Researcher: The target is a bacterial anti-sigma factor antagonist, with this sequence: MEILKTEEHGVIILSPDGRLDSNSAPILEQEIGLIDSDDKGHHLLLDFSRVEYISSAGLRVVLKTVKERQTASKAFAVSNMQDHVREVFEISGFDSYVTIHHDTLKAIESFKV

The starting binder is a nanobody: QVQLVESGGGLVQAGGSLRLSCAASGRTDDIIYMGWFRQAQGKEREFVATIFTIFDITYYTNSVKGRFTISRDDATNTVYLQMNSLKPEDTAIYYCAALLLGSPSTVERPEAYNYWGQGTQVTVSS

Folding the sequences together gives this model.
């Protein structure tokens, strides 16, 4: 799994490519941990436009990120989920814990205070 | 890929207390819910309690609310069931179970759970 990292308007955007499963979820979790350790107060956006599949391990990383960033008062959202990936969140009821945007640009605008 | 080991069962008088433990090992990073089911002799396995491991949200069957408390130690991947005010009808084999993917509407269904322990006997004498 490759993860593209960009920054726009004080928002760090991580864009994973491929499957978010038991083998790849630790890679994403480590990248998020590196961002959090810098303690620069950046907001975090996961752009899931290229995420083709998500397992329970991938869901756990997303939900753990929600919890940890809420505790630190750092904004976090996910954007551009493919329909079948979004359905996994909705069926599981996890969409109530995670801010999800259809559009990355709207997600970035939502972080502006 | 996940092993679950229960402990803490035994014989106790009505009104007494027991604490069950369930240690998870193996690929535990996939586990979203951990919980307890029980099976009395001649009955089907029934839901007791489960915990959503990320936010520590707890779910209980009605007959145990206020008497049983589920908790989790995230450092050790261990789930506990504190059972207070025990009644003879609580007598059963208690099974630890782990669920990789589920929702609030499915966490009470034994068929949703992917991994199971061997069970520990709890006997409550009158």

Where do they meet?

Modeller: Every structure and binding effect here is a computed prediction, not a measurement. Numbering runs sequentially along each chain, without an antibody scheme, and all replacements are in the binder.

The site is a helical surface where the target's hydrophobic Leu59, Leu63, Phe94 and Tyr97 lie alongside its positively charged Arg60 and Lys67. The binder's CDR1 loop sits by target Ser56 and Arg60, CDR2 covers Leu63, Lys67 and Tyr97, and CDR3 reaches Ser56 and Ser92.

Researcher: The first trial is Leu101Phe, in CDR3. The leucine only grazes target Leu59, Val88 and Ser92. What does a ring do there?

Modeller: It is computed to be unfavorable, so the starting design stays. The variant has no reliable bound arrangement, leaving no contacts to explain why.

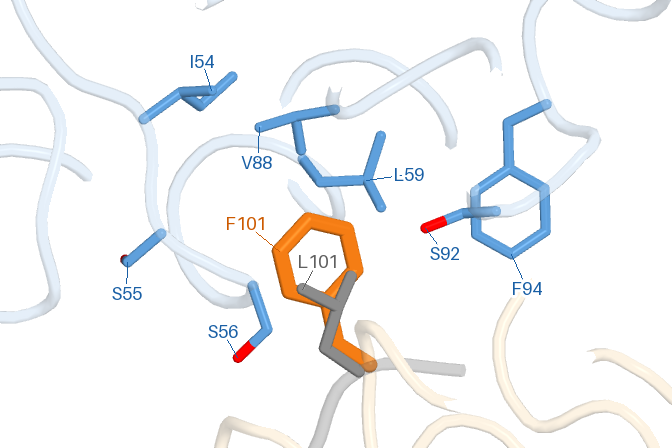
Leu101Phe near target Leu59, Val88 and Ser92, with the old side chain gray, the new one orange and target residues blue. These views use one predicted model apiece and draw its polar contacts as dashes; the text goes by what most predictions agree on, which may be fewer bonds.

Researcher: What about Phe52Leu, Phe55Leu, Leu100Asn and Leu101Phe together? In CDR2, Phe52 rests on target Leu63, Phe94 and Tyr97, and Phe55 on Leu63, Lys67 and Tyr97. Leu100 has a backbone hydrogen bond to target Ser56, and Leu101 has its light contacts.

Modeller: The set is computed to be unfavorable and is dropped. Its placement is uncertain, so no single replacement can be blamed.

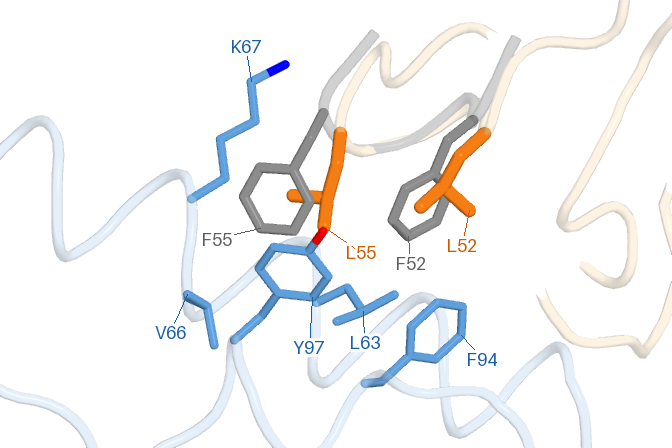
Phe55Leu and Phe52Leu with target Leu63, Lys67, Phe94 and Tyr97.

Researcher: And Ile54Lys with Asp56Tyr? The binder's Ile54 lies against target Arg60 and Leu63 and has a backbone hydrogen bond to Lys67, which binder Asp56 just brushes.

Modeller: This pair is computed to be unfavorable. No dependable pose emerges, but adding a positive charge and removing a negative one plausibly suits this basic patch poorly.

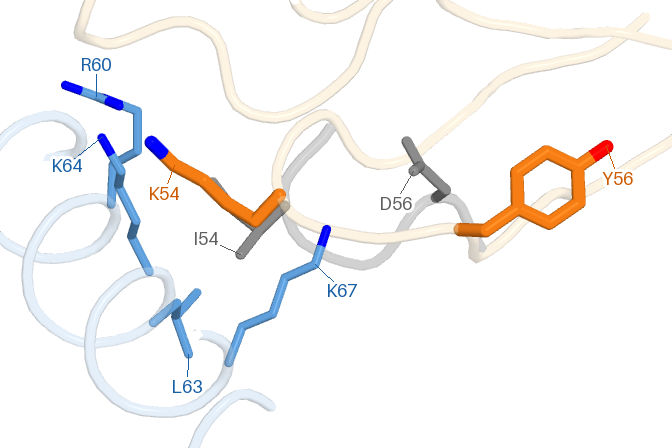
Ile54Lys and Asp56Tyr laid onto the earlier pose, beside target Arg60, Leu63, Lys64 and Lys67.

Researcher: Next come Ile57Asp, Leu99Lys, Leu100Asp and Ser103Gly. Ile57 contacts target Tyr97, Leu99 has no steady partner, Leu100 has its bond to target Ser56, and Ser103 meets target Ser92.

Modeller: Together they are computed to be unfavorable, with no clear docking. One possible cost is putting a carboxylate where a hydrophobic side chain meets the target's tyrosine ring.

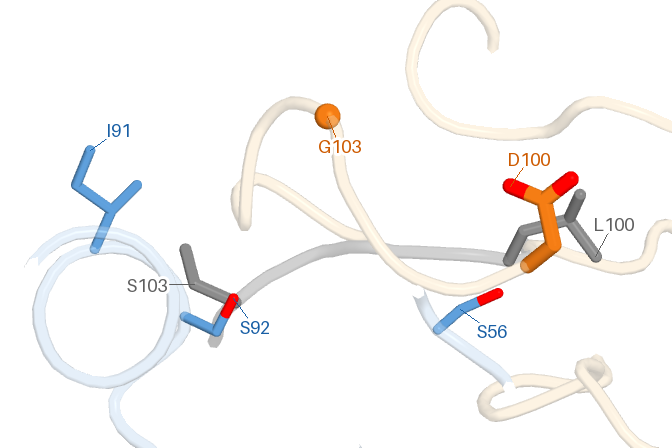
Ser103Gly and Leu100Asp overlaid on the earlier pose, with target Ser56, Ile91 and Ser92.

Researcher: How do Asp30Lys, Ile54Leu, Ile57Leu and Ser103Ala fare? Asp30, in CDR1, hydrogen-bonds to target Ser22 and has a backbone bond to Ser56. Ile54 meets target Arg60, Leu63 and Lys67, Ile57 meets Tyr97, and Ser103 meets Ser92.

Modeller: They are computed to be unfavorable, and the contacts are unresolved. The charge reversal could matter, as could the different branching of leucine and isoleucine.

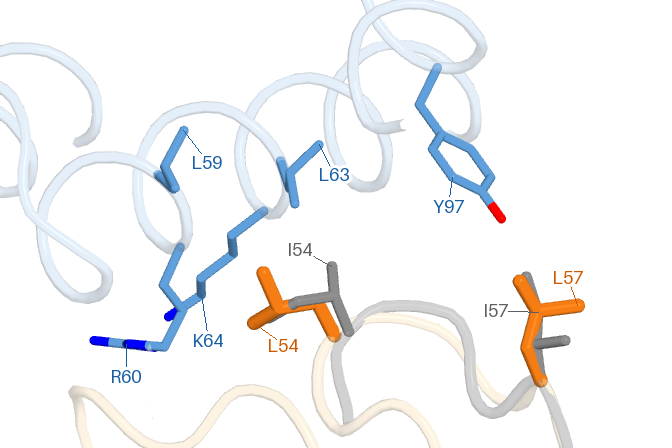
Ile54Leu and Ile57Leu on the earlier pose, with target Arg60, Leu63 and Tyr97.

Researcher: Take Phe52Ile with Gly102Phe. Phe52 sits against target Leu63, Phe94 and Tyr97, while Gly102 skims Ser92 and Phe94.

Modeller: That combination is computed to be unfavorable, so the start remains the best design so far. Without a trustworthy pose, I can only suggest that CDR3 needs glycine's small size or flexibility.

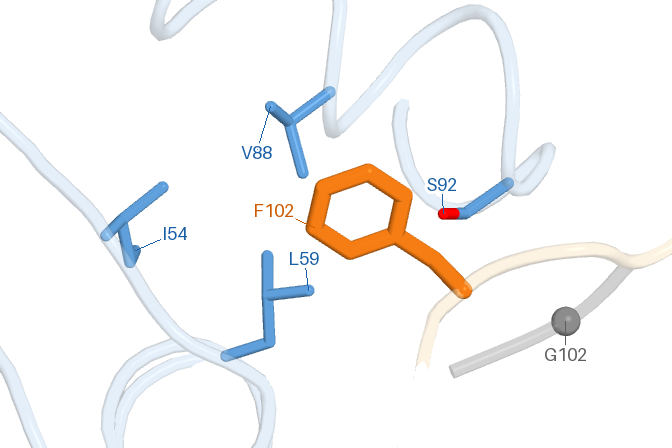
Gly102Phe placed on the earlier pose, near target Leu59, Val88 and Ser92.

Researcher: What about Phe52Leu alone, replacing that same ring against target Leu63, Phe94 and Tyr97?

Modeller: It is computed to be favorable and gives the new best design so far. Leu52 keeps only the packing against target Phe94, so the contacts do not explain the gain. Perhaps leucine fits more easily. Its earlier appearance in a losing set shows how a group can hide a useful replacement.

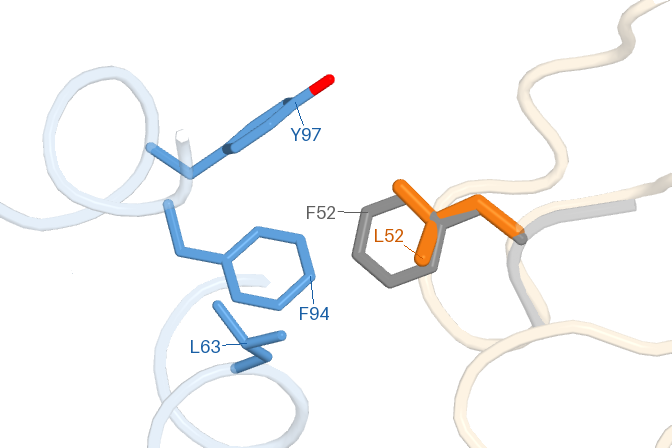
Phe52Leu with target Leu63, Phe94 and Tyr97.

Researcher: With Leu52 in place, what does Leu101Phe do? Leu101 now lightly touches target Ser56, Leu59 and Ser92.

Modeller: Again it is computed to be unfavorable, and leucine stays. The variant has no settled pose, so the cause is unclear.

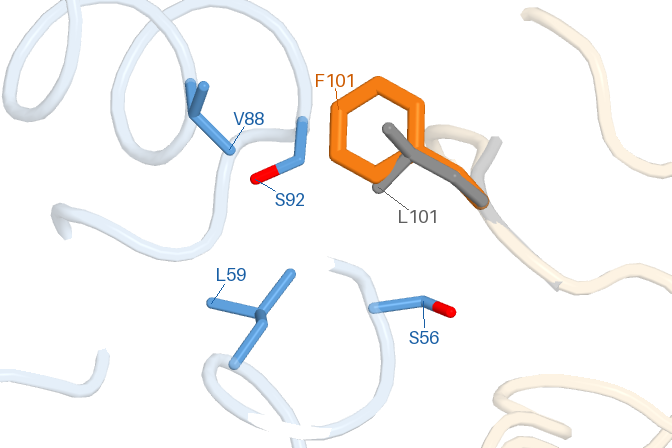
Leu101Phe with target Ser56, Leu59, Val88 and Ser92.

Researcher: Now Ile31Tyr and Ile32Phe, in CDR1. Ile31 has a backbone hydrogen bond to target Arg60, and Ile32 leans on Arg60 and Phe94.

Modeller: The pair is computed to be favorable, and both are carried forward. Tyr31 keeps the backbone bond, while Phe32 spreads across target Ser56, Leu59, Arg60, Leu63 and Phe94. Elsewhere, binder Asp29 gains a backbone bond to target Arg60, Leu52 gains packing against Tyr97, and Leu101 against Leu59. Binder Asp30 loses its bonds to target Ser22 and Ser56. The Phe32 ring probably fills the hydrophobic patch better, though its effect is not separated from that of Tyr31.

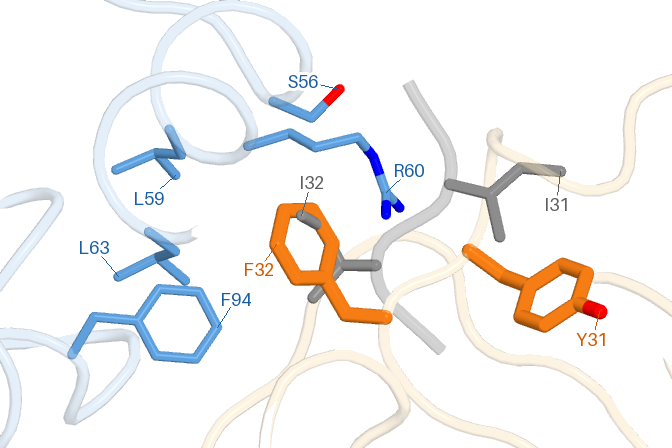
Ile32Phe and Ile31Tyr with target Ser56, Leu59, Arg60, Leu63 and Phe94.

Researcher: What of Tyr33Trp, Thr53Asp, Phe55Leu and Leu101Phe? Tyr33 grazes target Ser92 and Phe94, and Thr53 has no stable contact. Phe55 covers target Leu63, Val66, Lys67 and Tyr97, while Leu101 rests on Leu59 and Phe94.

Modeller: This set is computed to be favorable, and all four join the best design so far. Asp53 forms a salt bridge with target Arg60, Leu55 keeps the old ring's partners, Trp33 brushes target Tyr97, and Phe101 lies against target Leu59, Ile91 and Ser92. Binder Ile54 gains contact with target Lys64, binder Ser103 loses its packing against Ser92, and framework Arg72 is no longer close to the target's like-charged Lys67.

The salt bridge is an attractive explanation, but it is not isolated. Phe101, unfavorable twice alone, may fit these new surroundings or simply be offset by the other replacements.

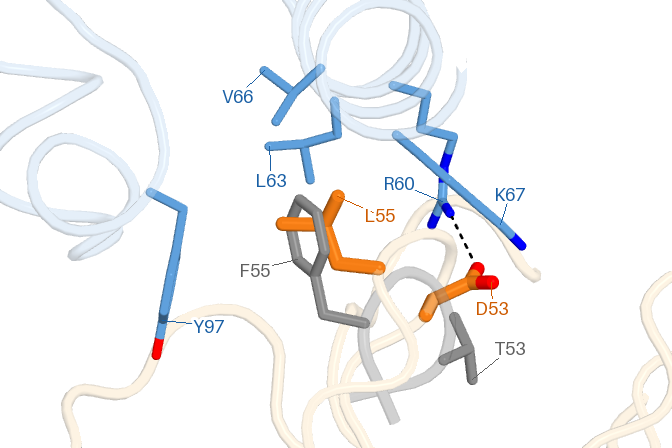
Phe55Leu and Thr53Asp with target Arg60, Leu63, Val66, Lys67 and Tyr97.

Researcher: Next are Asp56Ser, Leu100Ile and Phe101Arg. Asp56 now has a salt bridge with target Lys67, Leu100 skims target Ser56, and Phe101 contacts Leu59, Ile91 and Ser92.

Modeller: They are computed to be strongly unfavorable and are not kept. The pose is uncertain, but losing a salt bridge and bringing a charge to a largely nonpolar spot are both likely costs.

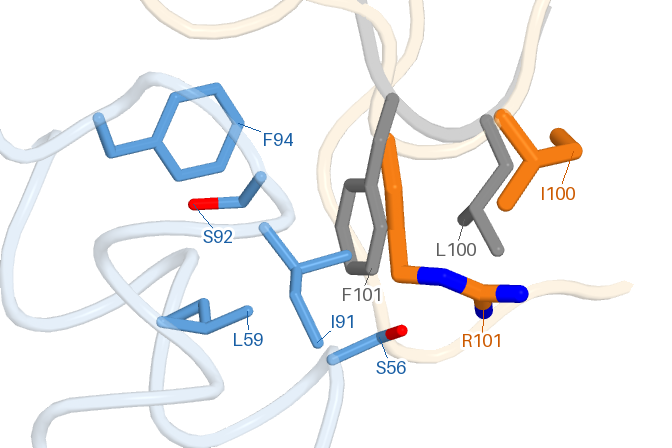
Phe101Arg and Leu100Ile on the earlier pose, with target Ser56, Leu59, Ile91 and Ser92.

Researcher: Phe32Ile and Leu55Phe restore two starting residues. Phe32 spans target Ser56, Leu59, Arg60, Leu63 and Phe94, and Leu55 meets Leu63, Val66, Lys67 and Tyr97. What happens?

Modeller: The reversal is computed to be strongly unfavorable, with no reliable placement. Isoleucine probably covers less of the patch than Phe32, although the larger residue at 55 may contribute.

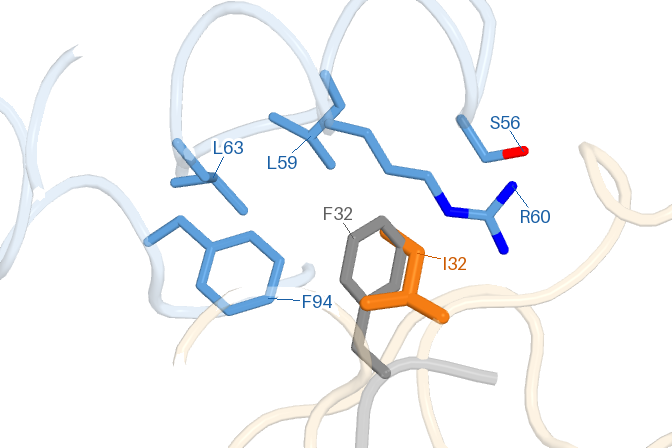
Phe32Ile with target Leu59, Arg60, Leu63 and Phe94.

Researcher: And Tyr31Gln with Phe32Leu? Tyr31 has the backbone bond to target Arg60, and Phe32 covers the patch around Leu59, Leu63 and Phe94.

Modeller: This pair is also computed to be strongly unfavorable, and its contacts cannot be assigned. Leucine is still hydrophobic, which suggests that ring size or shape matters at one or both positions.

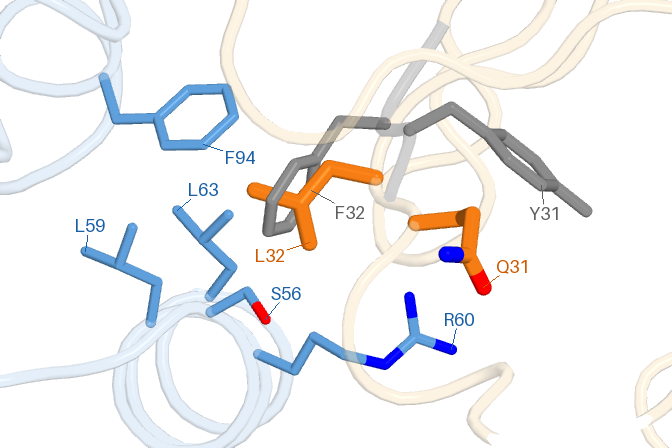
Phe32Leu and Tyr31Gln with target Leu59, Arg60, Leu63 and Phe94.

Researcher: What does Ala112Leu do? This CDR3 alanine has no lasting contact with the target.

Modeller: It is computed to be about neutral, so alanine stays. Leucine makes no steady contact either, which probably explains the indifference.

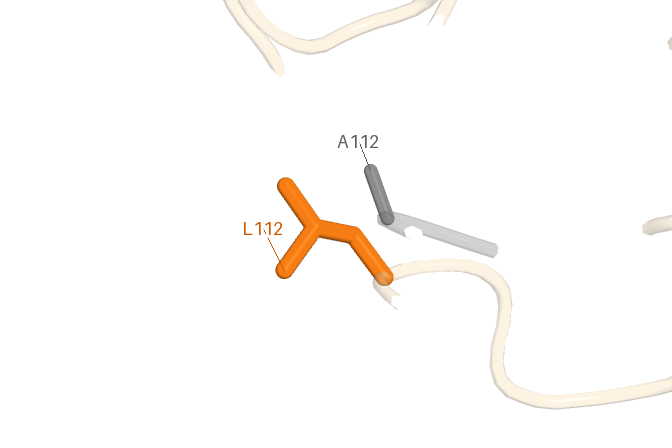
Ala112Leu, with no target residue close enough to be drawn.

Researcher: Consider Asp29Glu, Phe32Trp, Trp33Leu and Leu55Met. Asp29 here has a backbone bond to target Ser56, and Phe32 covers its patch. Trp33 grazes target Tyr97, and Leu55 sits against Leu63, Val66, Lys67 and Tyr97.

Modeller: The group is computed to be strongly unfavorable and yields no convincing pose. Tryptophan may be too large at 32, but any of the four could be responsible.

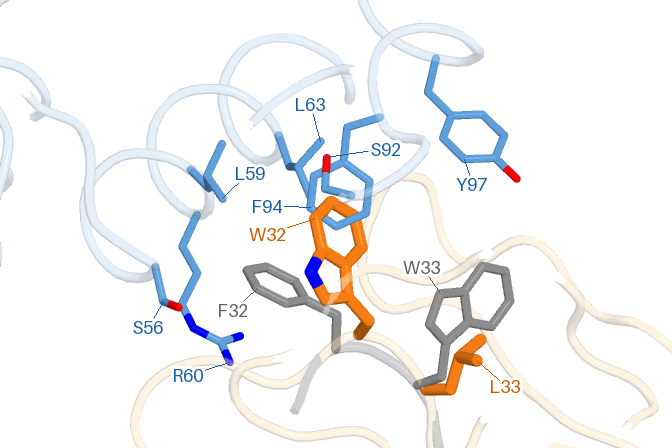
Phe32Trp and Trp33Leu on the earlier pose, with target Leu59, Leu63, Phe94 and Tyr97.

Researcher: How about Tyr31His, Phe32Asn and Leu52His? Tyr31 bonds to target Arg60, Phe32 lies over Leu59, Leu63 and their neighbors, and Leu52 contacts Phe94 and Tyr97.

Modeller: These are computed to be strongly unfavorable. The geometry is unresolved, but polar side chains would plausibly give up water here without finding good hydrogen-bond partners.

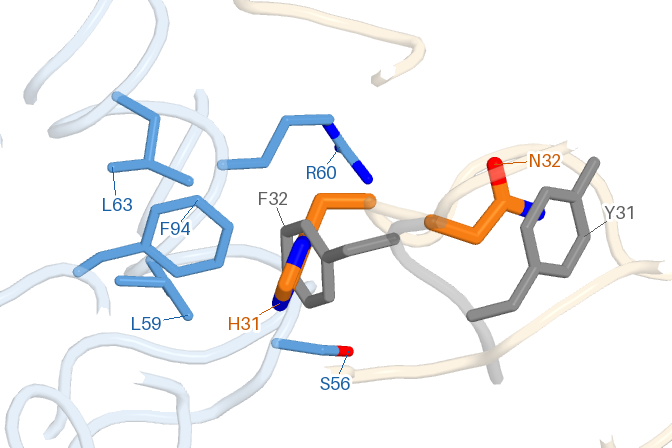
Phe32Asn and Tyr31His with target Leu59, Arg60, Leu63 and Phe94.

Researcher: Then Tyr31Asn, Leu55Trp and Gly102Tyr? Tyr31 has its bond to target Arg60, Leu55 meets Leu63, Val66, Lys67 and Tyr97, and Gly102 just reaches Ser92 and Gly93.

Modeller: The trial is computed to be strongly unfavorable, leaving the best design so far unchanged. Crowding from two bulky rings is possible, though there is no firm pose to confirm it.

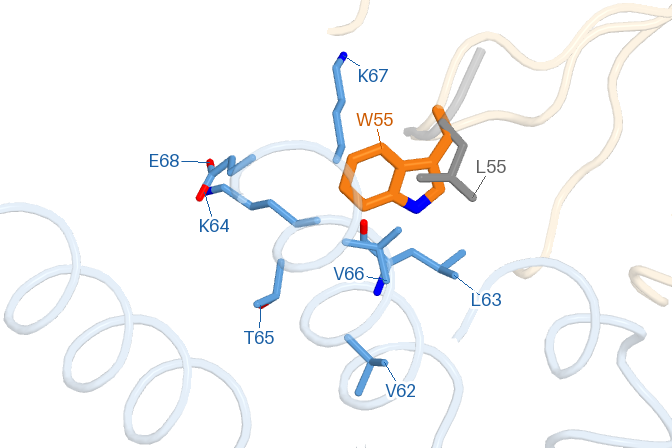
Leu55Trp on the earlier pose, beside target Leu63, Lys64, Val66 and Lys67.

Researcher: What about Leu100Tyr, Glu108Pro and Ala112Leu, all in CDR3? Leu100 only brushes target Ser56, and the other two have no steady contact.

Modeller: The combination is computed to be favorable, and all three are kept. Tyr100 packs against target Ser56, while Pro108 and Leu112 still lack stable partners. Since Ala112Leu alone is about neutral, the gain more likely comes from the tyrosine's packing, from proline stiffening the loop, or from both.

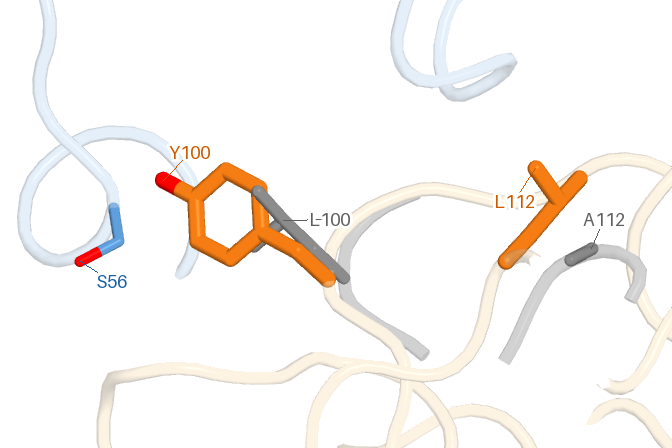
Leu100Tyr and Ala112Leu with target Ser56.

Researcher: And Thr28Ser, Tyr31Met and Leu55Phe? Thr28 grazes target Arg60, Tyr31 has its backbone bond there, and Leu55 rests on target Leu63, Val66, Lys67 and Tyr97.

Modeller: They are computed to be strongly unfavorable and are discarded. No dependable contacts explain it, but keeping Phe32 is evidently not enough when these three positions change.

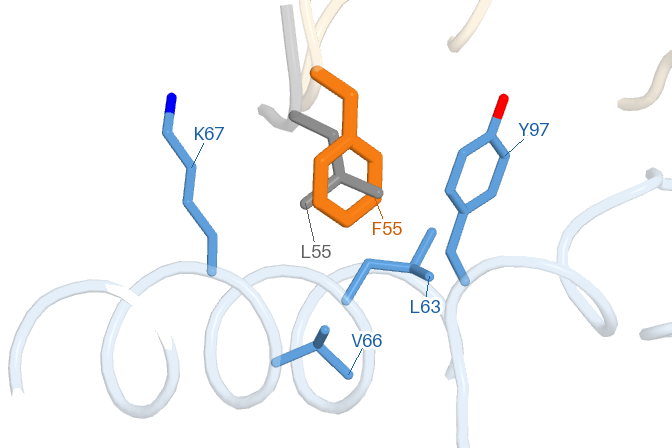
Leu55Phe with target Leu63, Val66, Lys67 and Tyr97.

Researcher: Which design is best overall?

Modeller: The one carrying Ile31Tyr, Ile32Phe, Tyr33Trp, Phe52Leu, Thr53Asp, Phe55Leu, Leu100Tyr, Leu101Phe, Glu108Pro and Ala112Leu. It is computed to be far more favorable than the start, with a confidently predicted interface, although its Arg72 again lies near target Lys67. Its sequence is: QVQLVESGGGLVQAGGSLRLSCAASGRTDDYFWMGWFRQAQGKEREFVATILDILDITYYTNSVKGRFTISRDDATNTVYLQMNSLKPEDTAIYYCAALYFGSPSTVPRPELYNYWGQGTQVTVSS

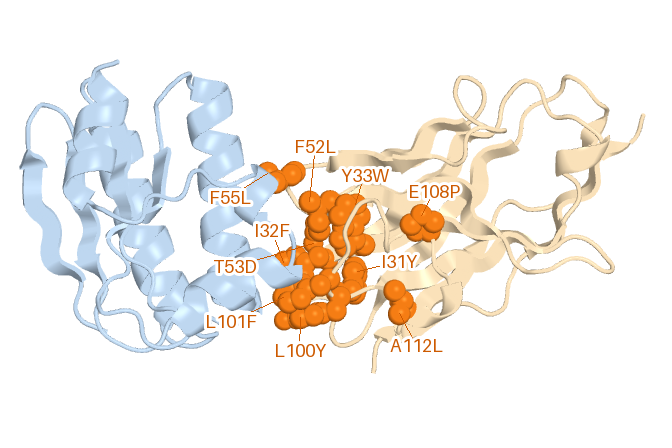
The whole final complex, with the target pale blue, the binder pale orange and side chains that differ from the start as orange spheres.

Researcher: So what does this target want from a binder?

Modeller: The predictions favor a closely fitted hydrophobic center with acidic residues beside it. In the binder, that means phenylalanine at 32 over target Leu59, Leu63 and Phe94, and aliphatic side chains at 52, 54, 55 and 57 along target Leu63, Val66, Phe94 and Tyr97. Binder Asp53 and Asp56 pair with target Arg60 and Lys67, while Asp29 and Tyr31 hold Arg60 through backbone bonds. In CDR3, Tyr100 meets target Ser56, and Phe101 meets Leu59, Ile91 and Ser92, though that phenylalanine is favored only in company. Only Leu52 shows its benefit as a lone replacement.

The predictions disfavor combinations that exchange Tyr31 or Phe32, enlarge Leu55, put a ring at Gly102, place polar or charged groups on the hydrophobic center, or add positive charge near target Arg60 and Lys67.